Client: What is the target, and how does the starting design sit on it?

Consultant: The target is TusB, a sulfurtransferase complex subunit from Gammaproteobacteria: MSSLHTISKSWHQVSWLYELLAFASEGDAVLLLGDAVQCVDSPITLASFVAKCKVQGIAVYVLQSDMQVRGVGEPISGINRIDDTGFVDLVVEHQQQVAW

The starting binder is this nanobody: QVQLVESGGGLVQTGGSLRLSCAASGRTFRIRDMGWFRQAPGKEREFVSSIRLNSGSTFYANSVKGRFTISRDNAKNTVYLQMNSLKAEDTAVYYCAALRIIIIDPISDEWYDYWGQGTQVTVSS

Here is the predicted structure of the unmutated complex.
Amino acid sequence: MSSLHTISKSWHQVSWLYELLAFASEGDAVLLLGDAVQCVDSPITLASFVAKCKVQGIAVYVLQSDMQVRGVGEPISGINRIDDTGFVDLVVEHQQQVAW
Amino acid sequence: QVQLVESGGGLVQTGGSLRLSCAASGRTFRIRDMGWFRQAPGKEREFVSSIRLNSGSTFYANSVKGRFTISRDNAKNTVYLQMNSLKAEDTAVYYCAALRIIIIDPISDEWYDYWGQGTQVTVSS
């Protein structure tokens, strides 16, 4: 059983994201959407989080339409862009969803 | 749960052509995209081409555009890579790969869920 972790709101500190990692398991996925996409082009903000996800076997995605609406640049290495079709694929491929 | 088997590799002269095939078996309904990567000796594995199985949309690395064509036969769960105007630089082991999640930029191998064993392509003068 694997979980899709969705993050939709801006966070005040990156430490909140590390609480997700303590909860998540190998094979889980993280999807950044809504206002949470605003930092995906920032290596200072997210590079350590993405690296820890990779070590734990957790794939990290960002919804392209939310990036485009907010004018966000190319995501850093280790975050993969998806569209609405990819979002549906993630929902189908994970047995439960956890909103953060 | 999904097996990918490549075929069609071999030795060919510069300027020649080869056609690679990749047959998928098992739980193939889970596959969204299929594609090809290649790895030359001493180099990192690199993206060659992919195709979205439902729409037929194709992607190519710049180094192969105009020379390689990817195609699909969904009834046979098979994709093909037609390689024309082959160059020495095309010498590599070619790997078939498949995705469960449609992604916008299918060029990184870290996102692919299933891999074949590879088929050798050697281009000689």

Numbering runs sequentially along each chain, without an antibody scheme. The binder's CDR3 lays a run of isoleucines, 101 to 104, across target helix and strand residues, with its Trp111 nearby. Binder Arg30, Arg32 and Arg100 pair with the target's Asp89 and Glu93. Every structure and binding verdict here is computed, not measured.

Client: What happens with Arg32 to Phe, in the binder's CDR1?

Consultant: It is predicted to bind far worse. Arginine forms a salt bridge with the target's helical Asp89, which a neutral ring cannot do, and the model finds no reliable placement for this candidate.

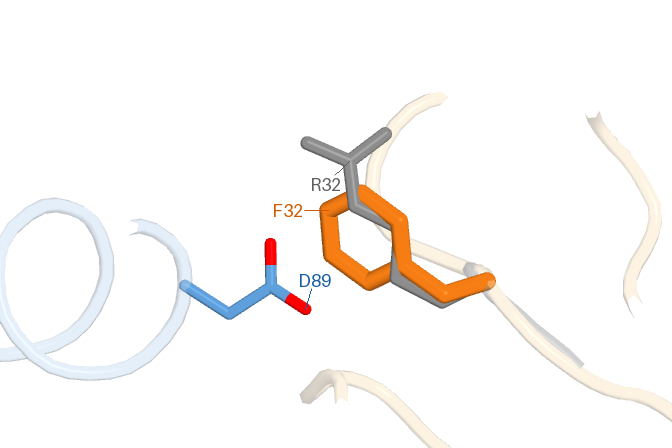
Arg32 to Phe, overlaid on the earlier pose near target Asp89, with the old side chain gray, the new one orange and target residues blue. In every panel, a dashed line is a polar contact in that particular model; the text follows the consensus of the predictions, so the two can differ.

Client: And Trp111 to Thr, in CDR3?

Consultant: The modelled interaction gets stronger, making this the working design. Tryptophan covers target Ala59, Tyr61 and Gly78 through Asn80, while threonine reaches only Asn80. Binder Asp105 loses its salt bridge with target Arg81, but also its unfavorable closeness to target Glu74. Perhaps the bulky ring hinders how the loop settles.

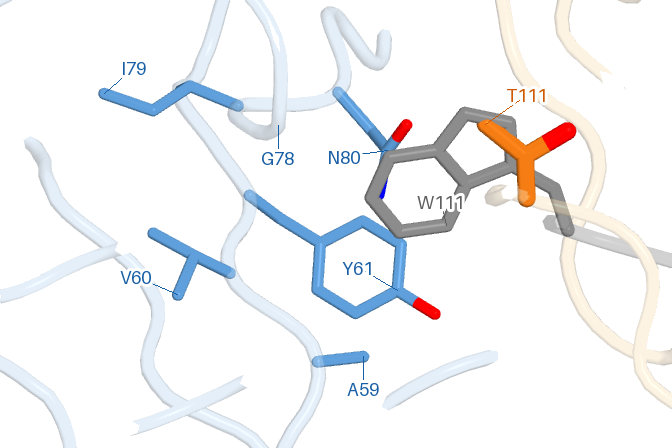
Trp111 to Thr, with target Ala59, Tyr61 and Asn80.

Client: What about Ile101 to Asp?

Consultant: The predicted effect is strongly negative, with no dependable pose. This CDR3 isoleucine nestles among target Tyr61, Gly86, Asp89, Leu90 and Glu93. Aspartate probably fails because it replaces hydrophobic contact with a negative charge beside acidic neighbors.

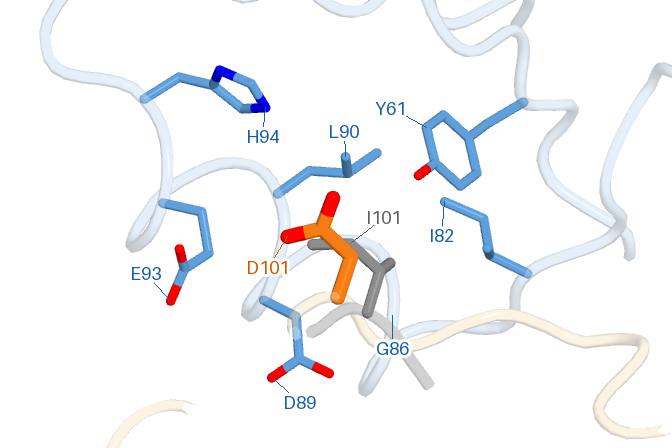
Ile101 to Asp, overlaid on the earlier pose near target Tyr61, Asp89, Leu90 and Glu93.

Client: How does Thr111 to Tyr fare?

Consultant: It is less likely to bind, by the model. Tyrosine recovers much of tryptophan's footprint and hydrogen-bonds to the target backbone at Val60 and Gly78. Binder Asp105 also returns to target Arg81 and Glu74. Extra contacts bring no benefit here, suggesting that large aromatics suit this spot poorly.

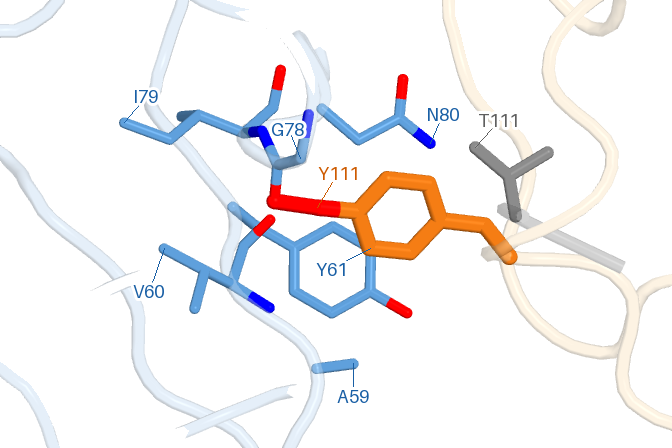
Thr111 to Tyr, with target Val60, Tyr61, Gly78 and Asn80.

Client: Suppose we combine Arg30 to Ile with Asp105 to Ala?

Consultant: The pair is predicted to bind far worse, and its placement is uncertain. Arg30, in CDR1, gives up a salt bridge with target Glu93, whereas Asp105 only grazes target Arg81 in the working design. The lost bridge is a plausible cause, but the changes cannot be separated.

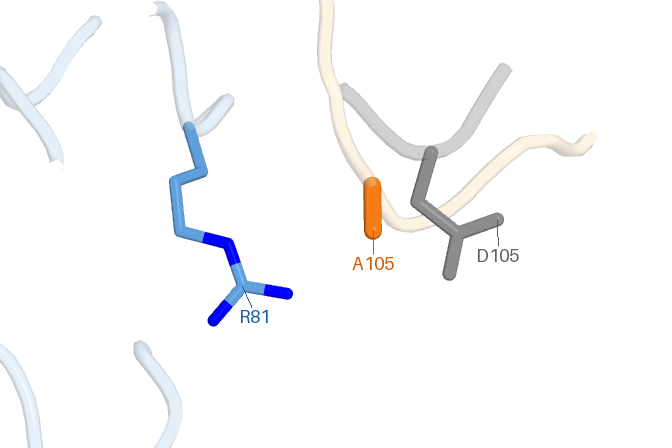
Asp105 to Ala, with target Arg81.

Client: And Ile101 to Pro with Ile104 to Val?

Consultant: The modelled interaction gets much weaker, leaving no trustworthy pose. Proline could distort the loop where it meets target Leu90. Valine shortens a side chain lying against target Gln64, Arg81 and Ile82, where the two backbones share a hydrogen bond. Either change could contribute.

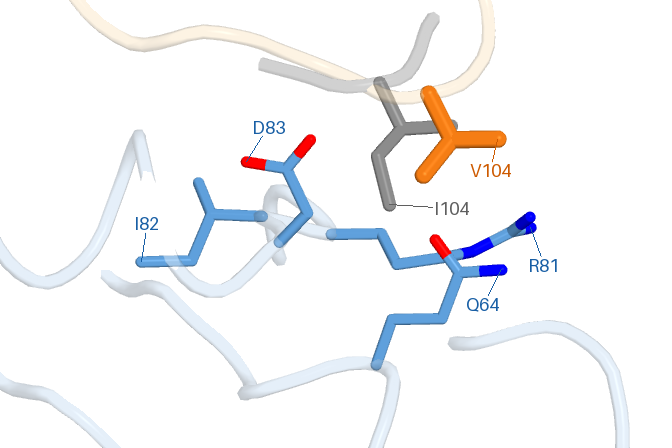
Ile104 to Val, with target Gln64, Arg81 and Ile82.

Client: What of Ile101 to Leu together with Thr111 to Ser?

Consultant: This candidate is far less likely to bind, by the model, which cannot place it firmly. Leucine moves a branch at the contact with target Tyr61 and Leu90, and serine drops a methyl group near target Asn80. Both are conservative, so the fit may depend on precise shape.

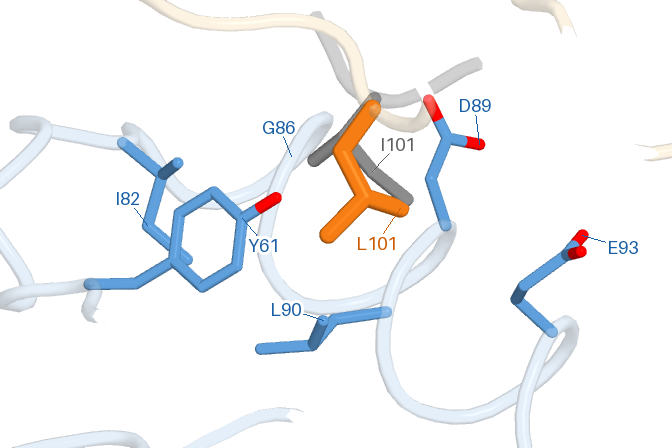
Ile101 to Leu, with target Tyr61, Asp89, Leu90 and Glu93.

Client: How about Ile103 to Thr plus Ile104 to Phe?

Consultant: The predicted effect is sharply negative, and no convincing complex emerges. Threonine brings polarity to the contact with target Tyr61, while phenylalanine may crowd target Gln64, Arg81 and Ile82. Neither can be blamed alone.

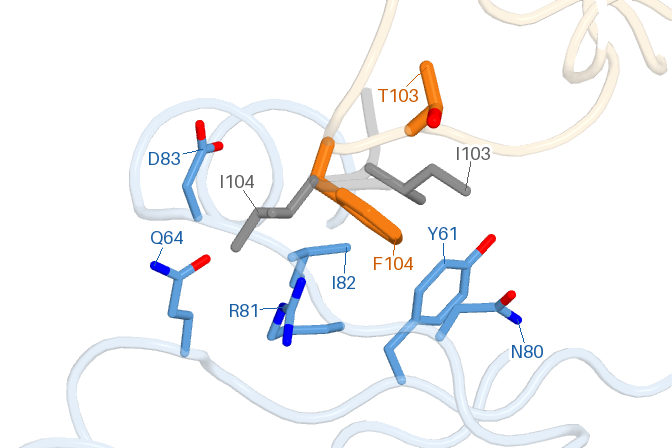
Ile103 to Thr and Ile104 to Phe, with target Tyr61, Gln64, Arg81 and Ile82.

Client: And Arg30 to Asn with Arg100 to His?

Consultant: Together they are predicted to bind much worse. Both arginines form salt bridges with target Glu93. Asparagine keeps a hydrogen bond to it and histidine still touches it, but losing the charge pairing probably outweighs what remains.

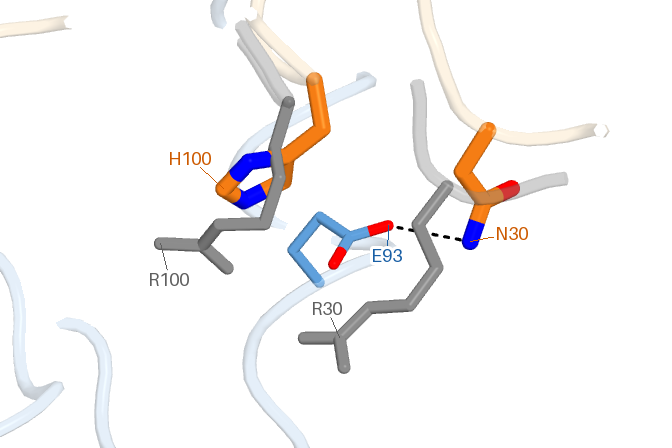
Arg30 to Asn and Arg100 to His, with target Glu93.

Client: What does Arg100 to Val do alone?

Consultant: The modelled interaction is about the same, so the working design keeps arginine. Valine rests against target Glu93 without a salt bridge, and binder Glu110 also loses its bridge to target Lys54. Binder Arg30 still pairs with Glu93, which may be enough here.

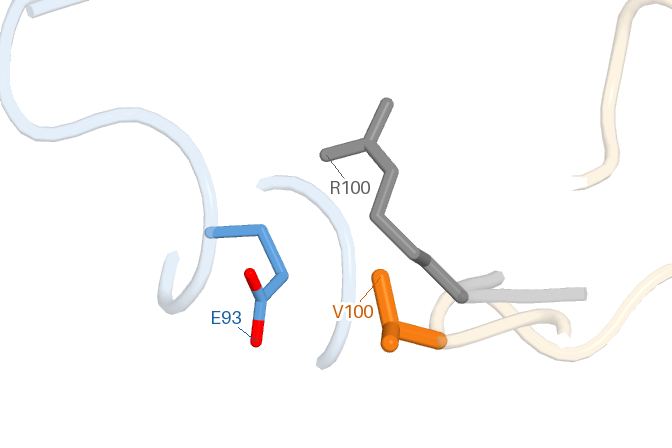
Arg100 to Val, with target Glu93.

Client: What about Thr111 to Val?

Consultant: The predicted effect is positive, and valine is carried forward. Replacing a hydroxyl with a methyl adds contact with target Tyr61 while keeping Asn80. Binder Glu110 trades its bridge with target Lys54 for a hydrogen bond to Asn80. A compact nonpolar group seems to suit this strand surface.

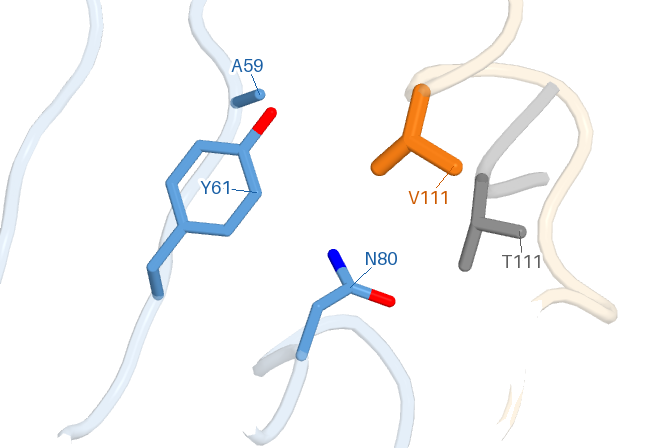
Thr111 to Val, with target Ala59, Tyr61 and Asn80.

Client: And Ile101 to Leu by itself?

Consultant: It is predicted to bind worse. Leucine meets the same target residues, Tyr61, Asp89, Leu90 and Glu93, but binder Arg100 and Ile103 lose close contact with target Glu93 and Asn80, respectively. Isoleucine's branching near the backbone may help position its neighbors.

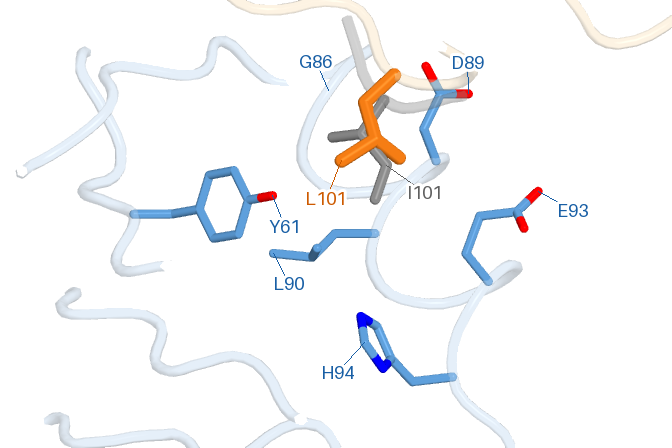
Ile101 to Leu, with target Tyr61, Asp89, Leu90 and Glu93.

Client: How does Arg32 to Lys compare?

Consultant: The predicted effect is roughly neutral, and arginine stays. Lysine preserves the salt bridge with target Asp89. Set beside the phenylalanine result, this suggests that positive charge is what matters.

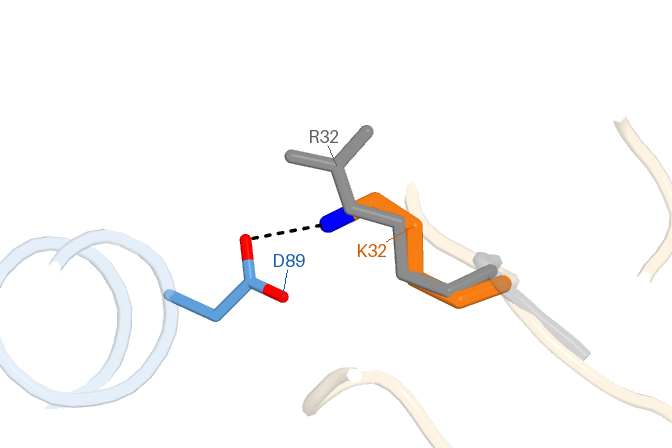
Arg32 to Lys, with target Asp89.

Client: What happens with Val111 to Pro?

Consultant: The candidate is more likely to bind, by the model, and becomes the working design. Proline keeps the contacts with target Tyr61 and Asn80, while binder Glu110 leaves Asn80 and regains its bridge to target Lys54. The compact ring may steady the loop in a useful shape.

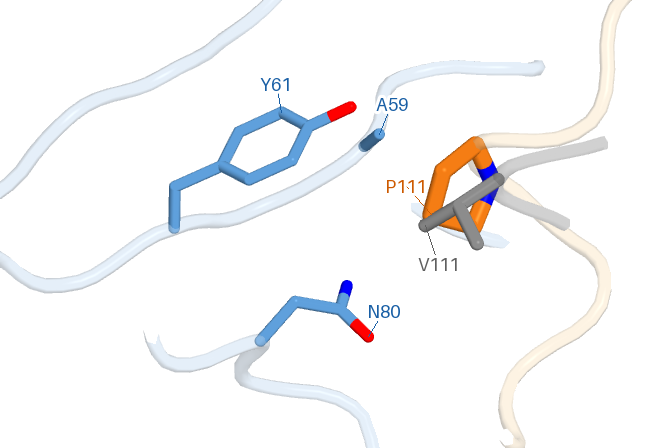
Val111 to Pro, with target Ala59, Tyr61 and Asn80.

Client: And Ile104 to Val on its own?

Consultant: The modelled interaction gets weaker. Valine retains the backbone hydrogen bond with target Arg81 and even touches target Asp83. However, binder Ile102 and Ile103 come away from target Thr85 and Asn80, so the shorter side chain may shift how the loop sits.

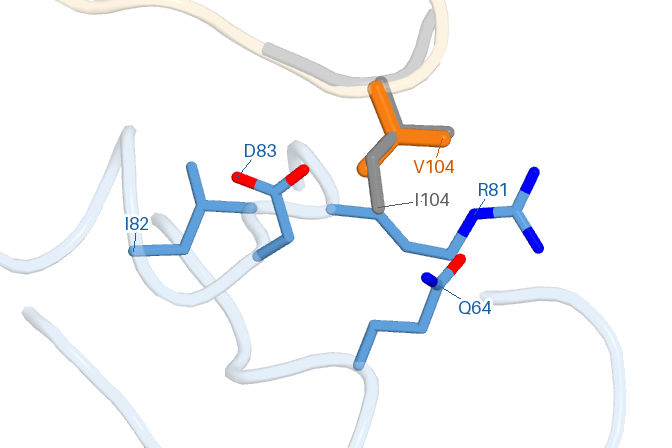
Ile104 to Val, with target Gln64, Arg81, Ile82 and Asp83.

Client: What about Ile103 to Leu with Glu110 to Thr?

Consultant: This pair is predicted to bind better, and both changes are kept. Leucine still lies against target Tyr61 and Asn80, while threonine keeps target Ala59 but gives up the Lys54 bridge. Binder Pro111 now reaches Ala59, and binder Asp105 bridges to target Arg81. The loop may sit more snugly, though neither change can take sole credit.

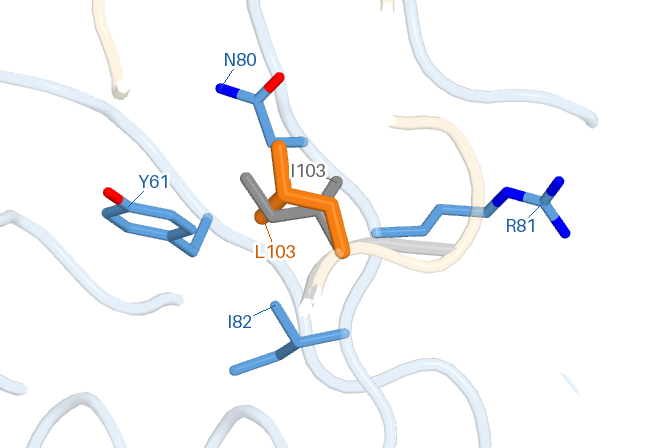
Ile103 to Leu, with target Tyr61 and Asn80.

Client: How does Arg100 to Thr turn out?

Consultant: The predicted effect is heavily negative, with no reliable pose. Arginine both leans on target Glu93 and pairs with its charge. Since valine is tolerated in an earlier design, charge alone cannot explain this. Threonine's polarity or the altered loop may matter.

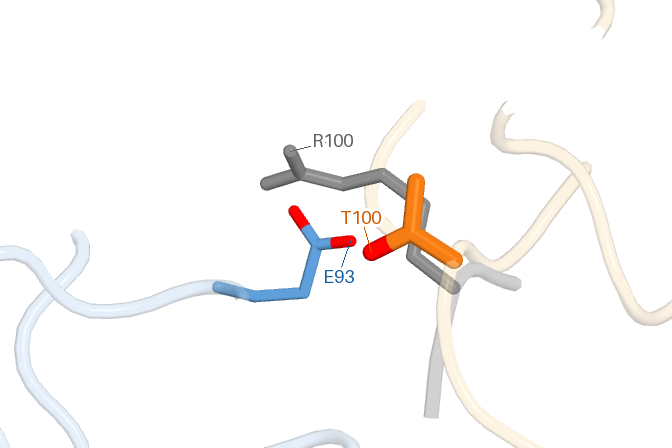
Arg100 to Thr, overlaid on the earlier pose near target Glu93.

Client: And Asp105 to Phe?

Consultant: It is far less likely to bind, by the model, and its placement is unresolved. Phenylalanine would relieve repulsion from target Glu74, but it removes the salt bridge with target Arg81 and adds bulk that may not fit.

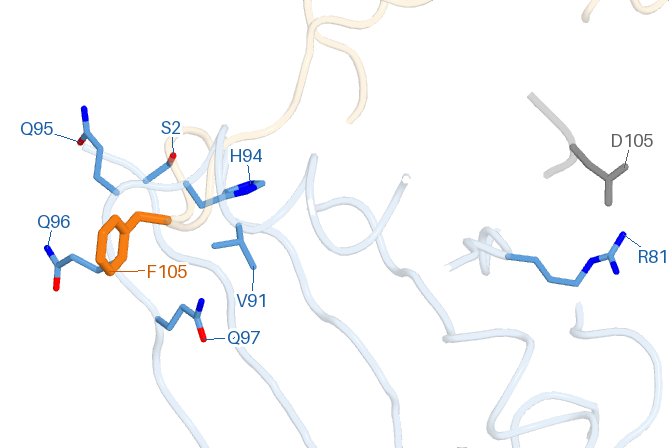
Asp105 to Phe, overlaid on the earlier pose near target Arg81, Val91 and His94.

Client: Which design comes out best overall?

Consultant: The one with Leu103, Thr110 and Pro111. It is predicted to bind far better than the start, with a confidently modelled interface: QVQLVESGGGLVQTGGSLRLSCAASGRTFRIRDMGWFRQAPGKEREFVSSIRLNSGSTFYANSVKGRFTISRDNAKNTVYLQMNSLKAEDTAVYYCAALRIILIDPISDTPYDYWGQGTQVTVSS

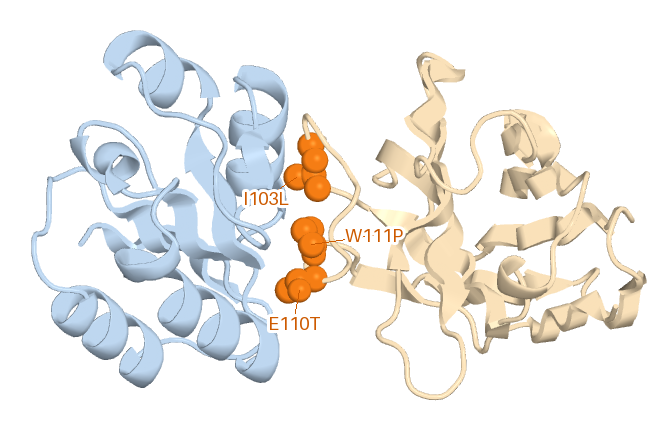
The final complex, with the target pale blue, the binder pale orange and side chains that differ from the start as orange spheres.

Client: So what does this target want from a binder?

Consultant: The predictions favor positive charge facing the target's Asp89 and Glu93, from arginine or lysine at binder position 32 and probably arginine at 30. Arginine is also the safer choice at 100. They favor a closely fitted hydrophobic CDR3, with Ile101 against target Leu90, Ile102 by target Thr85, and Ile104 beside target Arg81, backbone bonded to backbone. Binder Asp105 and Asp109 supply partners for target Arg81 and Lys54.

Near target Ala59 and Tyr61, they favor a compact nonpolar residue at binder position 111, with proline the best tried, accompanied by Leu103 and Thr110. They argue against aromatics at binder positions 32, 105 and 111, an acid at 101, threonine at 100, and even the conservative swaps to leucine at 101 or valine at 104.